# Side-chain swaps in a nanobody against a Pseudomonas protein

The target was a centromere protein J C-terminal domain-containing protein from Pseudomonas, possibly a single domain of it. Its site consisted of strands rich in aromatic side chains, bordered by loops carrying aspartates and other polar residues.

Target sequence: MGVAKNPDGSISLSDGSLVNPGQTAVTRPDGIIQHVDGRVEHPDGRIVWPDDTVEYPDGRIVWADGTEQLADGSIKYPDGLAYDAQGNLQEL

Starting nanobody (VHH): QVQLQESGGGLVQAGGSLRLSCAASGSISSIDPPGWYRQAPGKQREFVAISIGGRANYAGSVKGRFTISRDNAKNTVYLQMNSLEPEDTAVYYCNVIIGKRHYWGQGTQVTVSA

Computed backbone of the complex, before any changes:
């Protein structure tokens, strides 16, 4: 495996990936960033966590159980229960 | 039934920090998402932070400055507020979701002076 240390302290791998200077993340040639804590950053700005929770760049989060929260704080559960941005129950 | 009691509010100058506490009576175990909301004068209550599955989500206006956490041994939820701005002035409410119902505290006033 070819390894080249760059002037900024990062490490270039033979497959074109780049290890950051702190050795906590690897950026793949396709722009995916894999972190030692298991989270994966995508080029479109999503962050996927090891439990399959997904954070979106617009502030939306989708938890592993399918619960969805928008940036304004409103929450929608998989069974259809929803709470608005003020935390009030929204009936279906 | 759970009852929530906030504390730690007060007057702080811009750029300062405060830590809010929310003590709960009854169980708010690691599976019950705690959260914080706030209401500024003349505005509707708005989402600030929530912790689900050990992860946090924040309103965009506070992301990077506020941190939600919990101490299960003390049955207490915290909101660490750093780099406070006058626009953060509000009554802060903690809540917890148990069985998909929100339970609310009475609120604690935070005032950030220029």
């Amino acid at each position: 495996m070819g390894v080249a240390k760059n002037p900024d302290g990062s490490i270039s791998l033979s497959d074109g990936s780049l290890v950051n200077p702190g050795q906590t993340a690897v950026t793949r040639p396709d722009g995916i960033i894999q972190h030692v804590d298991g989270r994966v950053e995508h080029p479109d700005g999503r962050i996927v966590w090891p439990d399959d929770t997904v954070e979106y760049p617009d502030g939306r989060i989708v938890w592993a159980d399918g619960t969805e929260q928008l940036a304004d704080g409103s929450i929608k559960y998989p069974d259809g229960l929803a709470y608005d941005a003020q935390g009030n129950l929204q009936e279906l | 039934q759970v009852q929530l009691q906030e504390s730690g509010g007060g007057l702080v100058q811009a750029g300062g920090s405060l830590r809010l506490s929310c003590a709960a009576s009854g169980s708010i175990s690691s599976i019950d998402p705690p959260g914080w909301y706030r209401q500024a004068p003349g505005k509707q209550r708005e989402f600030v932070a929530i912790s689900i599955g050990g992860r946090a989500n924040y309103a965009g206006s506070v992301k990077g400055r506020f941190t939600i956490s919990r101490d299960n041994a003390k049955n207490t939820v915290y909101l660490q507020m750093n780099s406070l701005e006058p626009e953060d002035t509000a009554v802060y409410y903690c809540n917890v979701i148990i069985g998909k119902r929100h339970y609310w505290g009475q609120g604690t006033q935070v005032t950030v002076s220029a």

Numbering is sequential along each chain and follows no antibody scheme. Initially, the binder's CDR2 loop lay around target W63, its CDR3 near target Y77 and Y83, and much of its framework contact fell on target Q86 to N88. All complexes were modeled, and every binding outcome is a prediction drawn from them, not a measurement. Each round applied swaps to the best design so far and was judged against it.

## Round 1: I52V

Binder I52, in CDR2, rested against target W63 and hydrogen-bonded to it through the backbone. With the smaller valine, the design was expected to be about as strong a binder, and isoleucine stayed. No reliable pose emerged to explain the tie.

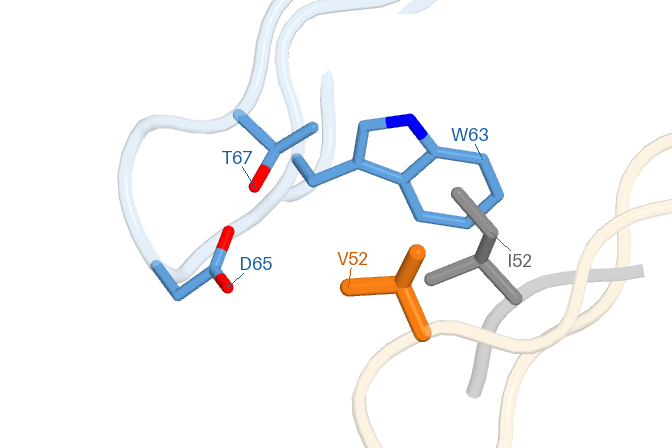
I52V is shown near target W63, D65 and T67, with the old side chain gray, the new one orange and target residues blue. These views use one predicted model apiece and draw its polar contacts as dashes; the text follows the consensus of the predictions, so the two can differ.

## Round 2: N57D

Aspartate replaced CDR2 residue N57, which touched target I61 and W63 and hydrogen-bonded to target Q69. A weaker binder was predicted. Its pose was uncertain, but aspartate lacks the amide's hydrogen-bond donor and may be costly to bury beside nonpolar groups.

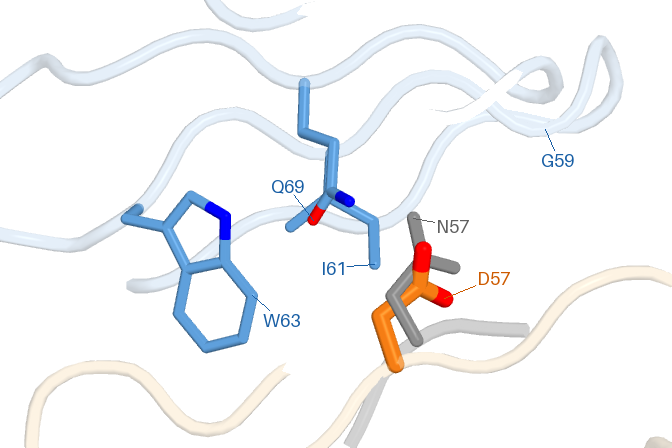
N57D is shown with target I61, W63 and Q69.

## Round 3: N57L

The same asparagine, lying against target I61, W63 and Q69, became leucine. This variant was also expected to be a weaker binder. It could not be placed confidently, though leucine's inability to hydrogen-bond through its side chain offered a plausible reason.

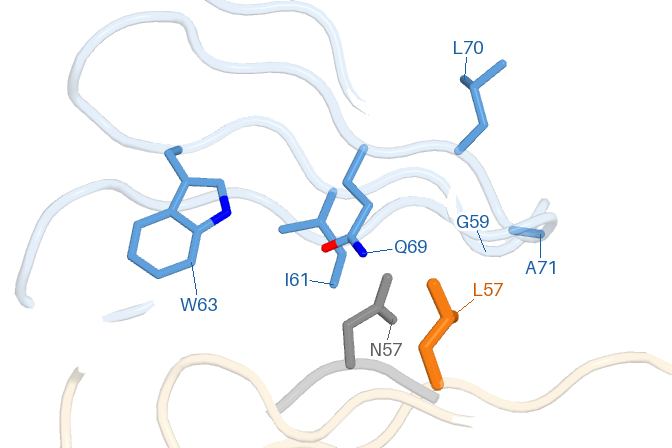
N57L is shown among target I61, W63, Q69 and L70.

## Round 4: N57E

Glutamate next took the place of binder N57, the hydrogen-bond partner of target Q69. The prediction was again a weaker binder. No dependable pose was found, but the three swaps together suggested a preference for a neutral, polar side chain.

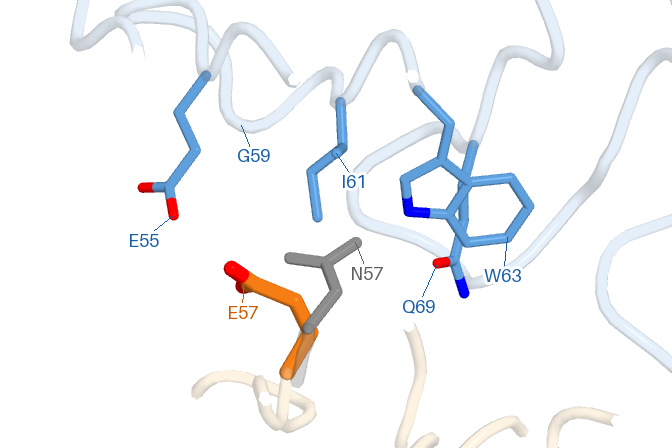
N57E appears beside target E55, I61, W63 and Q69.

## Round 5: R55W

CDR2 residue R55, which leaned on target W49 and T53, became tryptophan. The result was expected to be a weaker binder, so the starting design remained. The large ring may have fitted poorly, although the pose was too uncertain to tell.

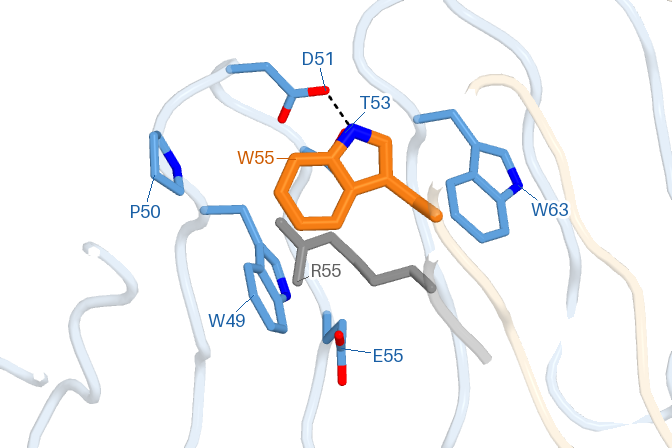
R55W is shown with target W49, D51, T53 and W63.

## Round 6: I97R

Arginine replaced CDR3 residue I97, which only grazed target I75 and Y77. This design was expected to be a far stronger binder and became the best design so far.

R97 lay against target Y77, formed a salt bridge with target D79 and hydrogen-bonded to target Y83, while binder K100 gave up its Y77 contact and D79 bridge. Binder P33, I50 and I52 gained contacts with target Y77, W63 and T67, respectively. Filling the space beside Y77 probably helped seat the neighboring loops.

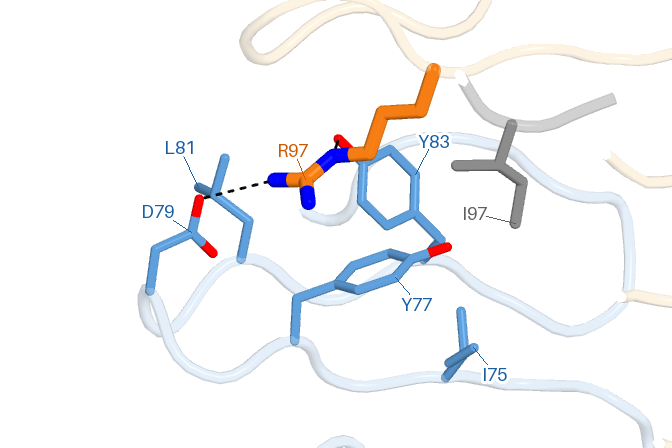
I97R is shown with target Y77, D79 and Y83.

## Round 7: R55H

Binder R55 now touched target W49, D51, T53 and W63, with a salt bridge to D51 and a backbone hydrogen bond to W63. Swapping it for histidine gave what was expected to be a stronger binder, and the swap was kept.

H55 preserved these contacts, except that a hydrogen bond replaced the salt bridge. A compact polar ring may suit this aromatic and acidic patch while losing less flexibility on binding than arginine.

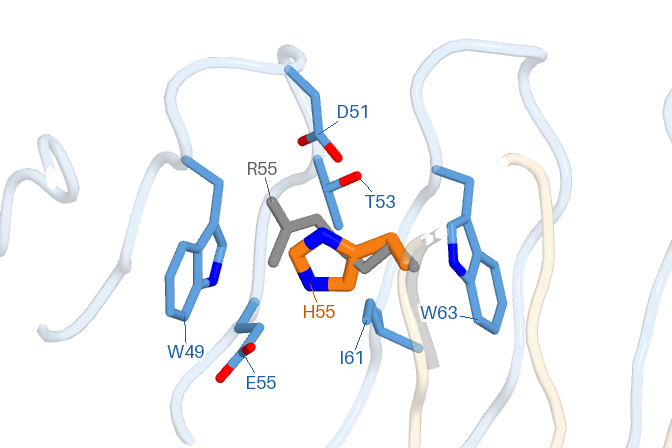
R55H appears among target W49, D51, T53 and W63.

## Round 8: I52T

Threonine replaced binder I52, which by now touched both W63 and T67 of the target. A far weaker binder was predicted. T52 stayed on W63 and made a backbone hydrogen bond to it, but lost T67, and binder H102 lost its hydrogen bond to target G87. Threonine may have been too short to span the patch in this design, though similarly sized valine had been tolerated in the starting one.

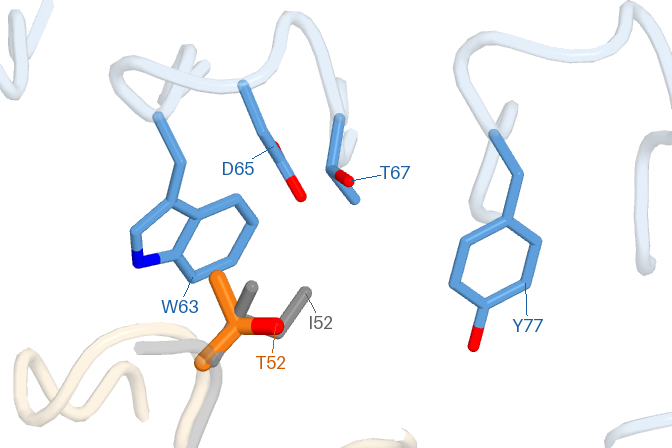
I52T is shown near target W63, D65 and T67.

## Round 9: I52P, R97I, R101E and H102F

Binder I52 touched target W63 and T67, and R97 engaged target Y77, D79 and Y83. Further along CDR3, R101 had no stable partner, while H102 touched target Y83 and hydrogen-bonded to the backbone of target G87. Together, the swaps were expected to yield a far weaker binder.

P52 lost the T67 contact, I97 and F102 made only packing contacts, and E101 stayed unengaged. Losing CDR3's polar links may have mattered, but no swap was isolated.

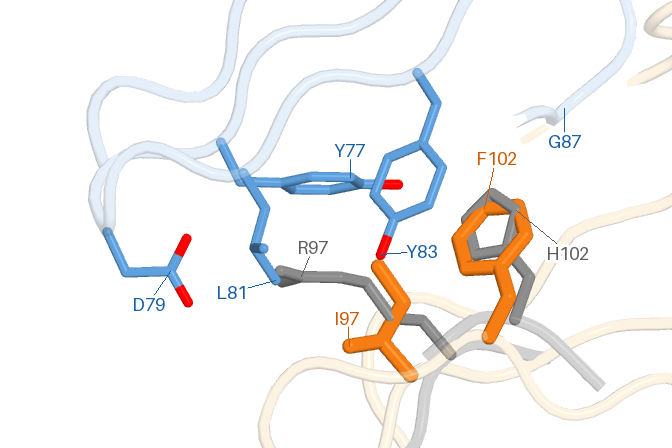
R97I and H102F are shown with target Y77, D79, Y83 and G87.

## Round 10: I50A, I52R, N57L and K100N

Binder I50, I52 and N57 surrounded target W63, and K100 rested on target L81. The variant was expected to be a much weaker binder.

R52 gained a salt bridge to target D65 and a hydrogen bond to target T67. However, A50 and N100 hardly reached the target, and L57 touched target Q69 without hydrogen-bonding. These losses probably outweighed the gains.

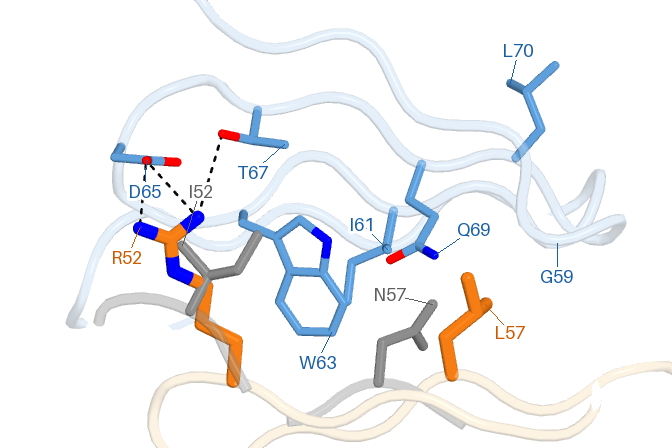
N57L and I52R appear with target I61, W63, D65, T67 and Q69.

## Round 11: I50V, I52T, H55K and R97M

Binder I50, I52 and H55 all touched target W63, with H55 also bonded to target D51, while R97 paired with target D79. Modeling pointed to a far weaker binder. Without a trustworthy pose, contacts could not explain this, although I52T had already been damaging alone.

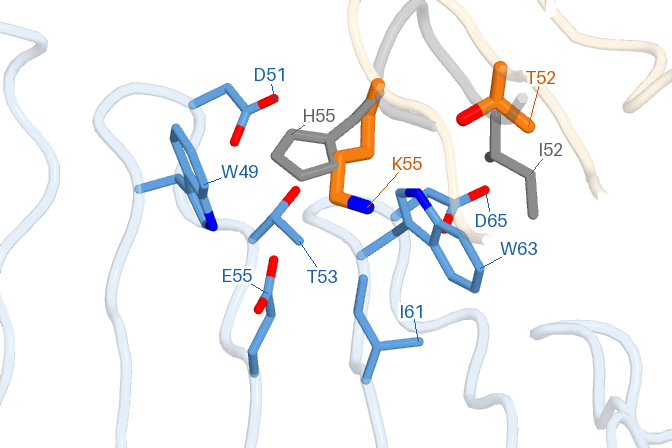
H55K and I52T are shown near target W49, D51, W63 and D65, with the variant laid onto the earlier design's pose.

## Round 12: P34V, I52H, G99D and H102Y

Neither P34 in CDR1 nor G99 in CDR3 had a lasting target contact. Binder I52 touched target W63 and T67, and H102 engaged target Y83 and G87. The combination was expected to be a stronger binder, and all four swaps were carried forward.

H52 lay against target W63, D65 and T67 and hydrogen-bonded to each, using its backbone for W63. Y102 touched target Y77, Y83 and G87 and hydrogen-bonded to Y77. V34 and D99 remained unengaged, so the polar rings were the likelier contributors, though the credit could not be divided.

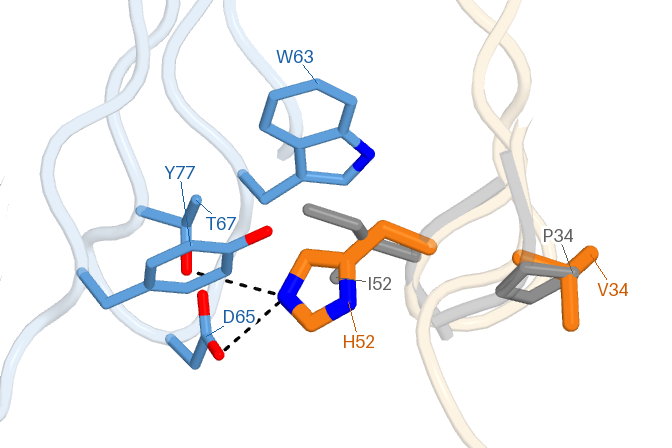
I52H and P34V are shown with target W63, D65, T67 and Y77.

## Round 13: H55R, R97I, K100R and Y102H

Binder H55 hydrogen-bonded to target D51, while R97, K100 and Y102 together covered target Y77, D79, L81 and Y83. A far weaker binder was expected from these swaps.

R55 formed a salt bridge with D51, and H102 hydrogen-bonded to D79 and Y83, but I97 retained only Y77 and R100 scarcely met the target. Undoing the favorable swaps at binder positions 55 and 97 probably contributed.

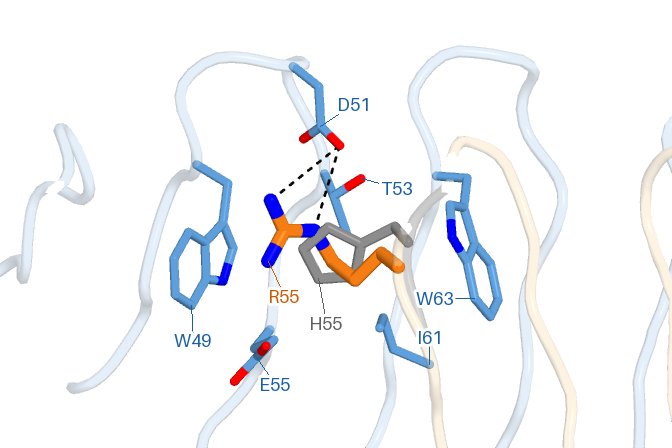
H55R appears beside target W49, D51 and T53.

## Round 14: N57D

Aspartate was tried in the updated binder, where N57 still touched target I61 and W63 and hydrogen-bonded to target Q69. It was expected to make a far weaker binder. D57 kept the packing but lost the Q69 bond, and binder H55 lost its backbone bond to W63. This supported the inference that the neutral amide helped position CDR2.

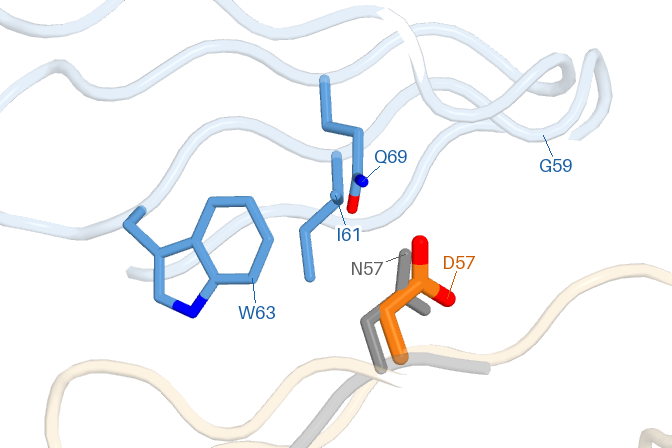
N57D is shown among target G59, I61, W63 and Q69.

## Round 15: R97L

Leucine replaced binder R97, which touched target Y77 and made polar links to target D79 and Y83. Predicted binding was essentially unchanged, and arginine was retained.

L97 kept the Y77 contact, while binder K100 took over the D79 salt bridge. Position 97 therefore seemed not to need a charge, at least when it packed well and a neighbor could pair with the aspartate.

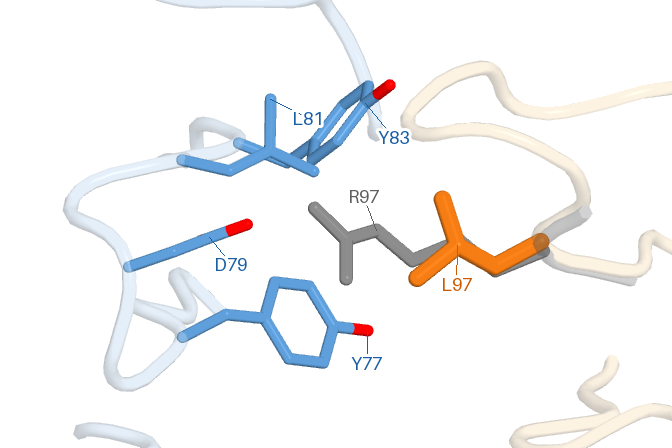
R97L is shown with target Y77, D79, L81 and Y83.

## Round 16: I50K, H52F, K100A and R101M

Binder I50 and H52 lay on target W63, with H52 also bonded to target D65 and T67. K100 engaged target D79, L81 and Y83, the last of which R101 only brushed. The design was expected to be a much weaker binder. Its pose was unresolved, leaving lost hydrogen bonds and a buried lysine charge as possibilities only.

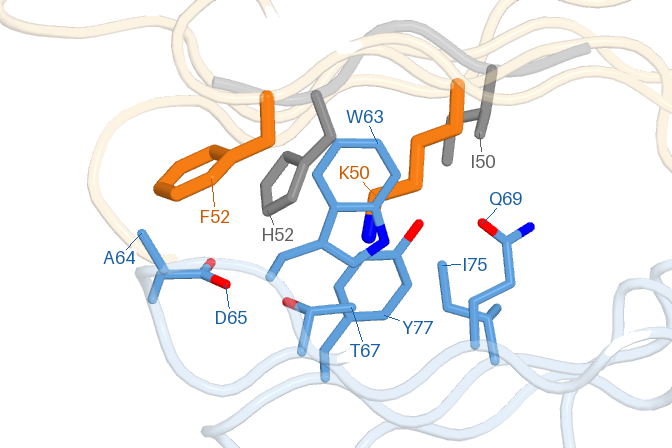
H52F and I50K appear near target W63, D65, T67 and Q69.

## Round 17: P33T, I50V, R97F and Y102W

Binder P33 in CDR1, R97 and Y102 all touched target Y77, and I50 touched target W63. The prediction was a weaker binder.

T33 and W102 hydrogen-bonded to Y77, V50 kept W63, and F97 lay on target Y77 and L81. Binder K100 again took over the bridge to target D79, but positions 97 and 100 both lost hydrogen bonds to target Y83. That may have contributed, though no single swap could be blamed.

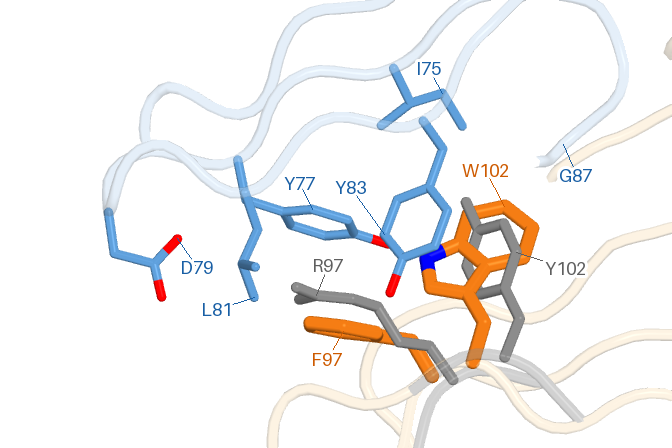
Y102W and R97F are shown with target I75, Y77, L81 and Y83.

## Round 18: H55V

Valine replaced binder H55, which touched target W49, D51 and T53 and hydrogen-bonded to D51 and, through its backbone, target W63. This was expected to give a far weaker binder. No firm pose emerged, but valine plausibly lacked both the reach and the polarity for this patch.

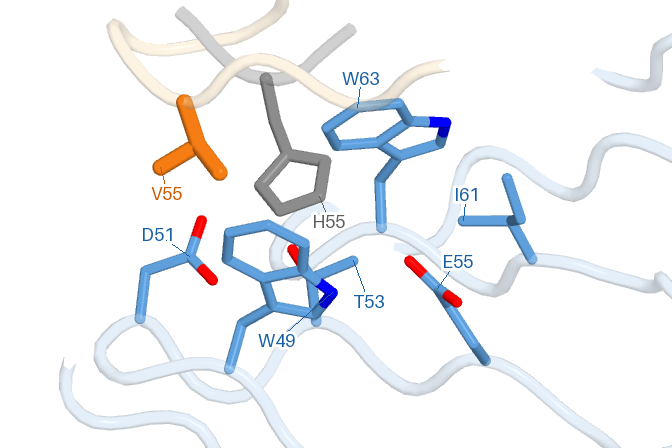
H55V appears among target W49, D51, T53 and W63.

## The final design and what the target favors

The best design overall came from round 12 and carried P34V, I52H, R55H, I97R, G99D and H102Y. It was expected to be a far stronger binder than the starting nanobody, and its interface was modeled with confidence.

Final sequence: QVQLQESGGGLVQAGGSLRLSCAASGSISSIDPVGWYRQAPGKQREFVAISHGGHANYAGSVKGRFTISRDNAKNTVYLQMNSLEPEDTAVYYCNVRIDKRYYWGQGTQVTVSA

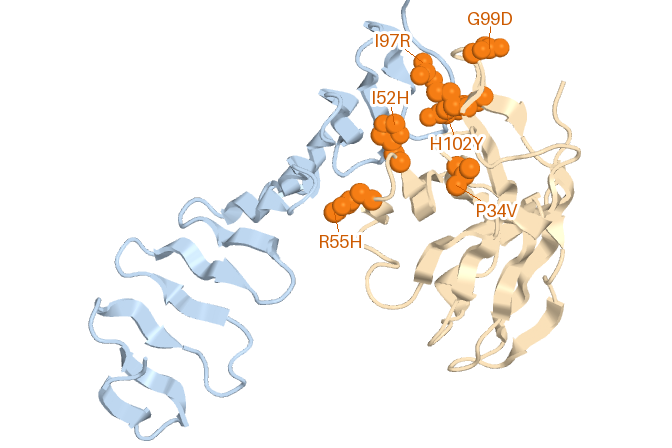
The final complex shows the target in pale blue and the binder in pale orange, with side chains that differ from the start as orange spheres.

The predictions favored binders that covered the target's aromatic residues while hydrogen-bonding to their polar neighbors. Around target W49 and W63, this meant histidine at binder position 55, reaching target D51, and asparagine at 57, reaching target Q69. Isoleucine at 50 and histidine at 52 completed that patch, although both were assessed only in combined swaps.

Around target Y77 and Y83, the predictions favored arginine or leucine at binder position 97, with a positive side chain at 97 or 100 to meet target D79. Tyrosine at 102 also fitted, on less direct evidence. Binder framework residues Y37, Q44, R45, F47 and W104 added contacts, and binder K63 paired with target E55, but none was varied.

The predictions disfavored acidic residues or leucine at binder position 57, tryptophan or valine at 55, and threonine at 52. Combinations that gave up established contacts also fared poorly, even when they added a new salt bridge.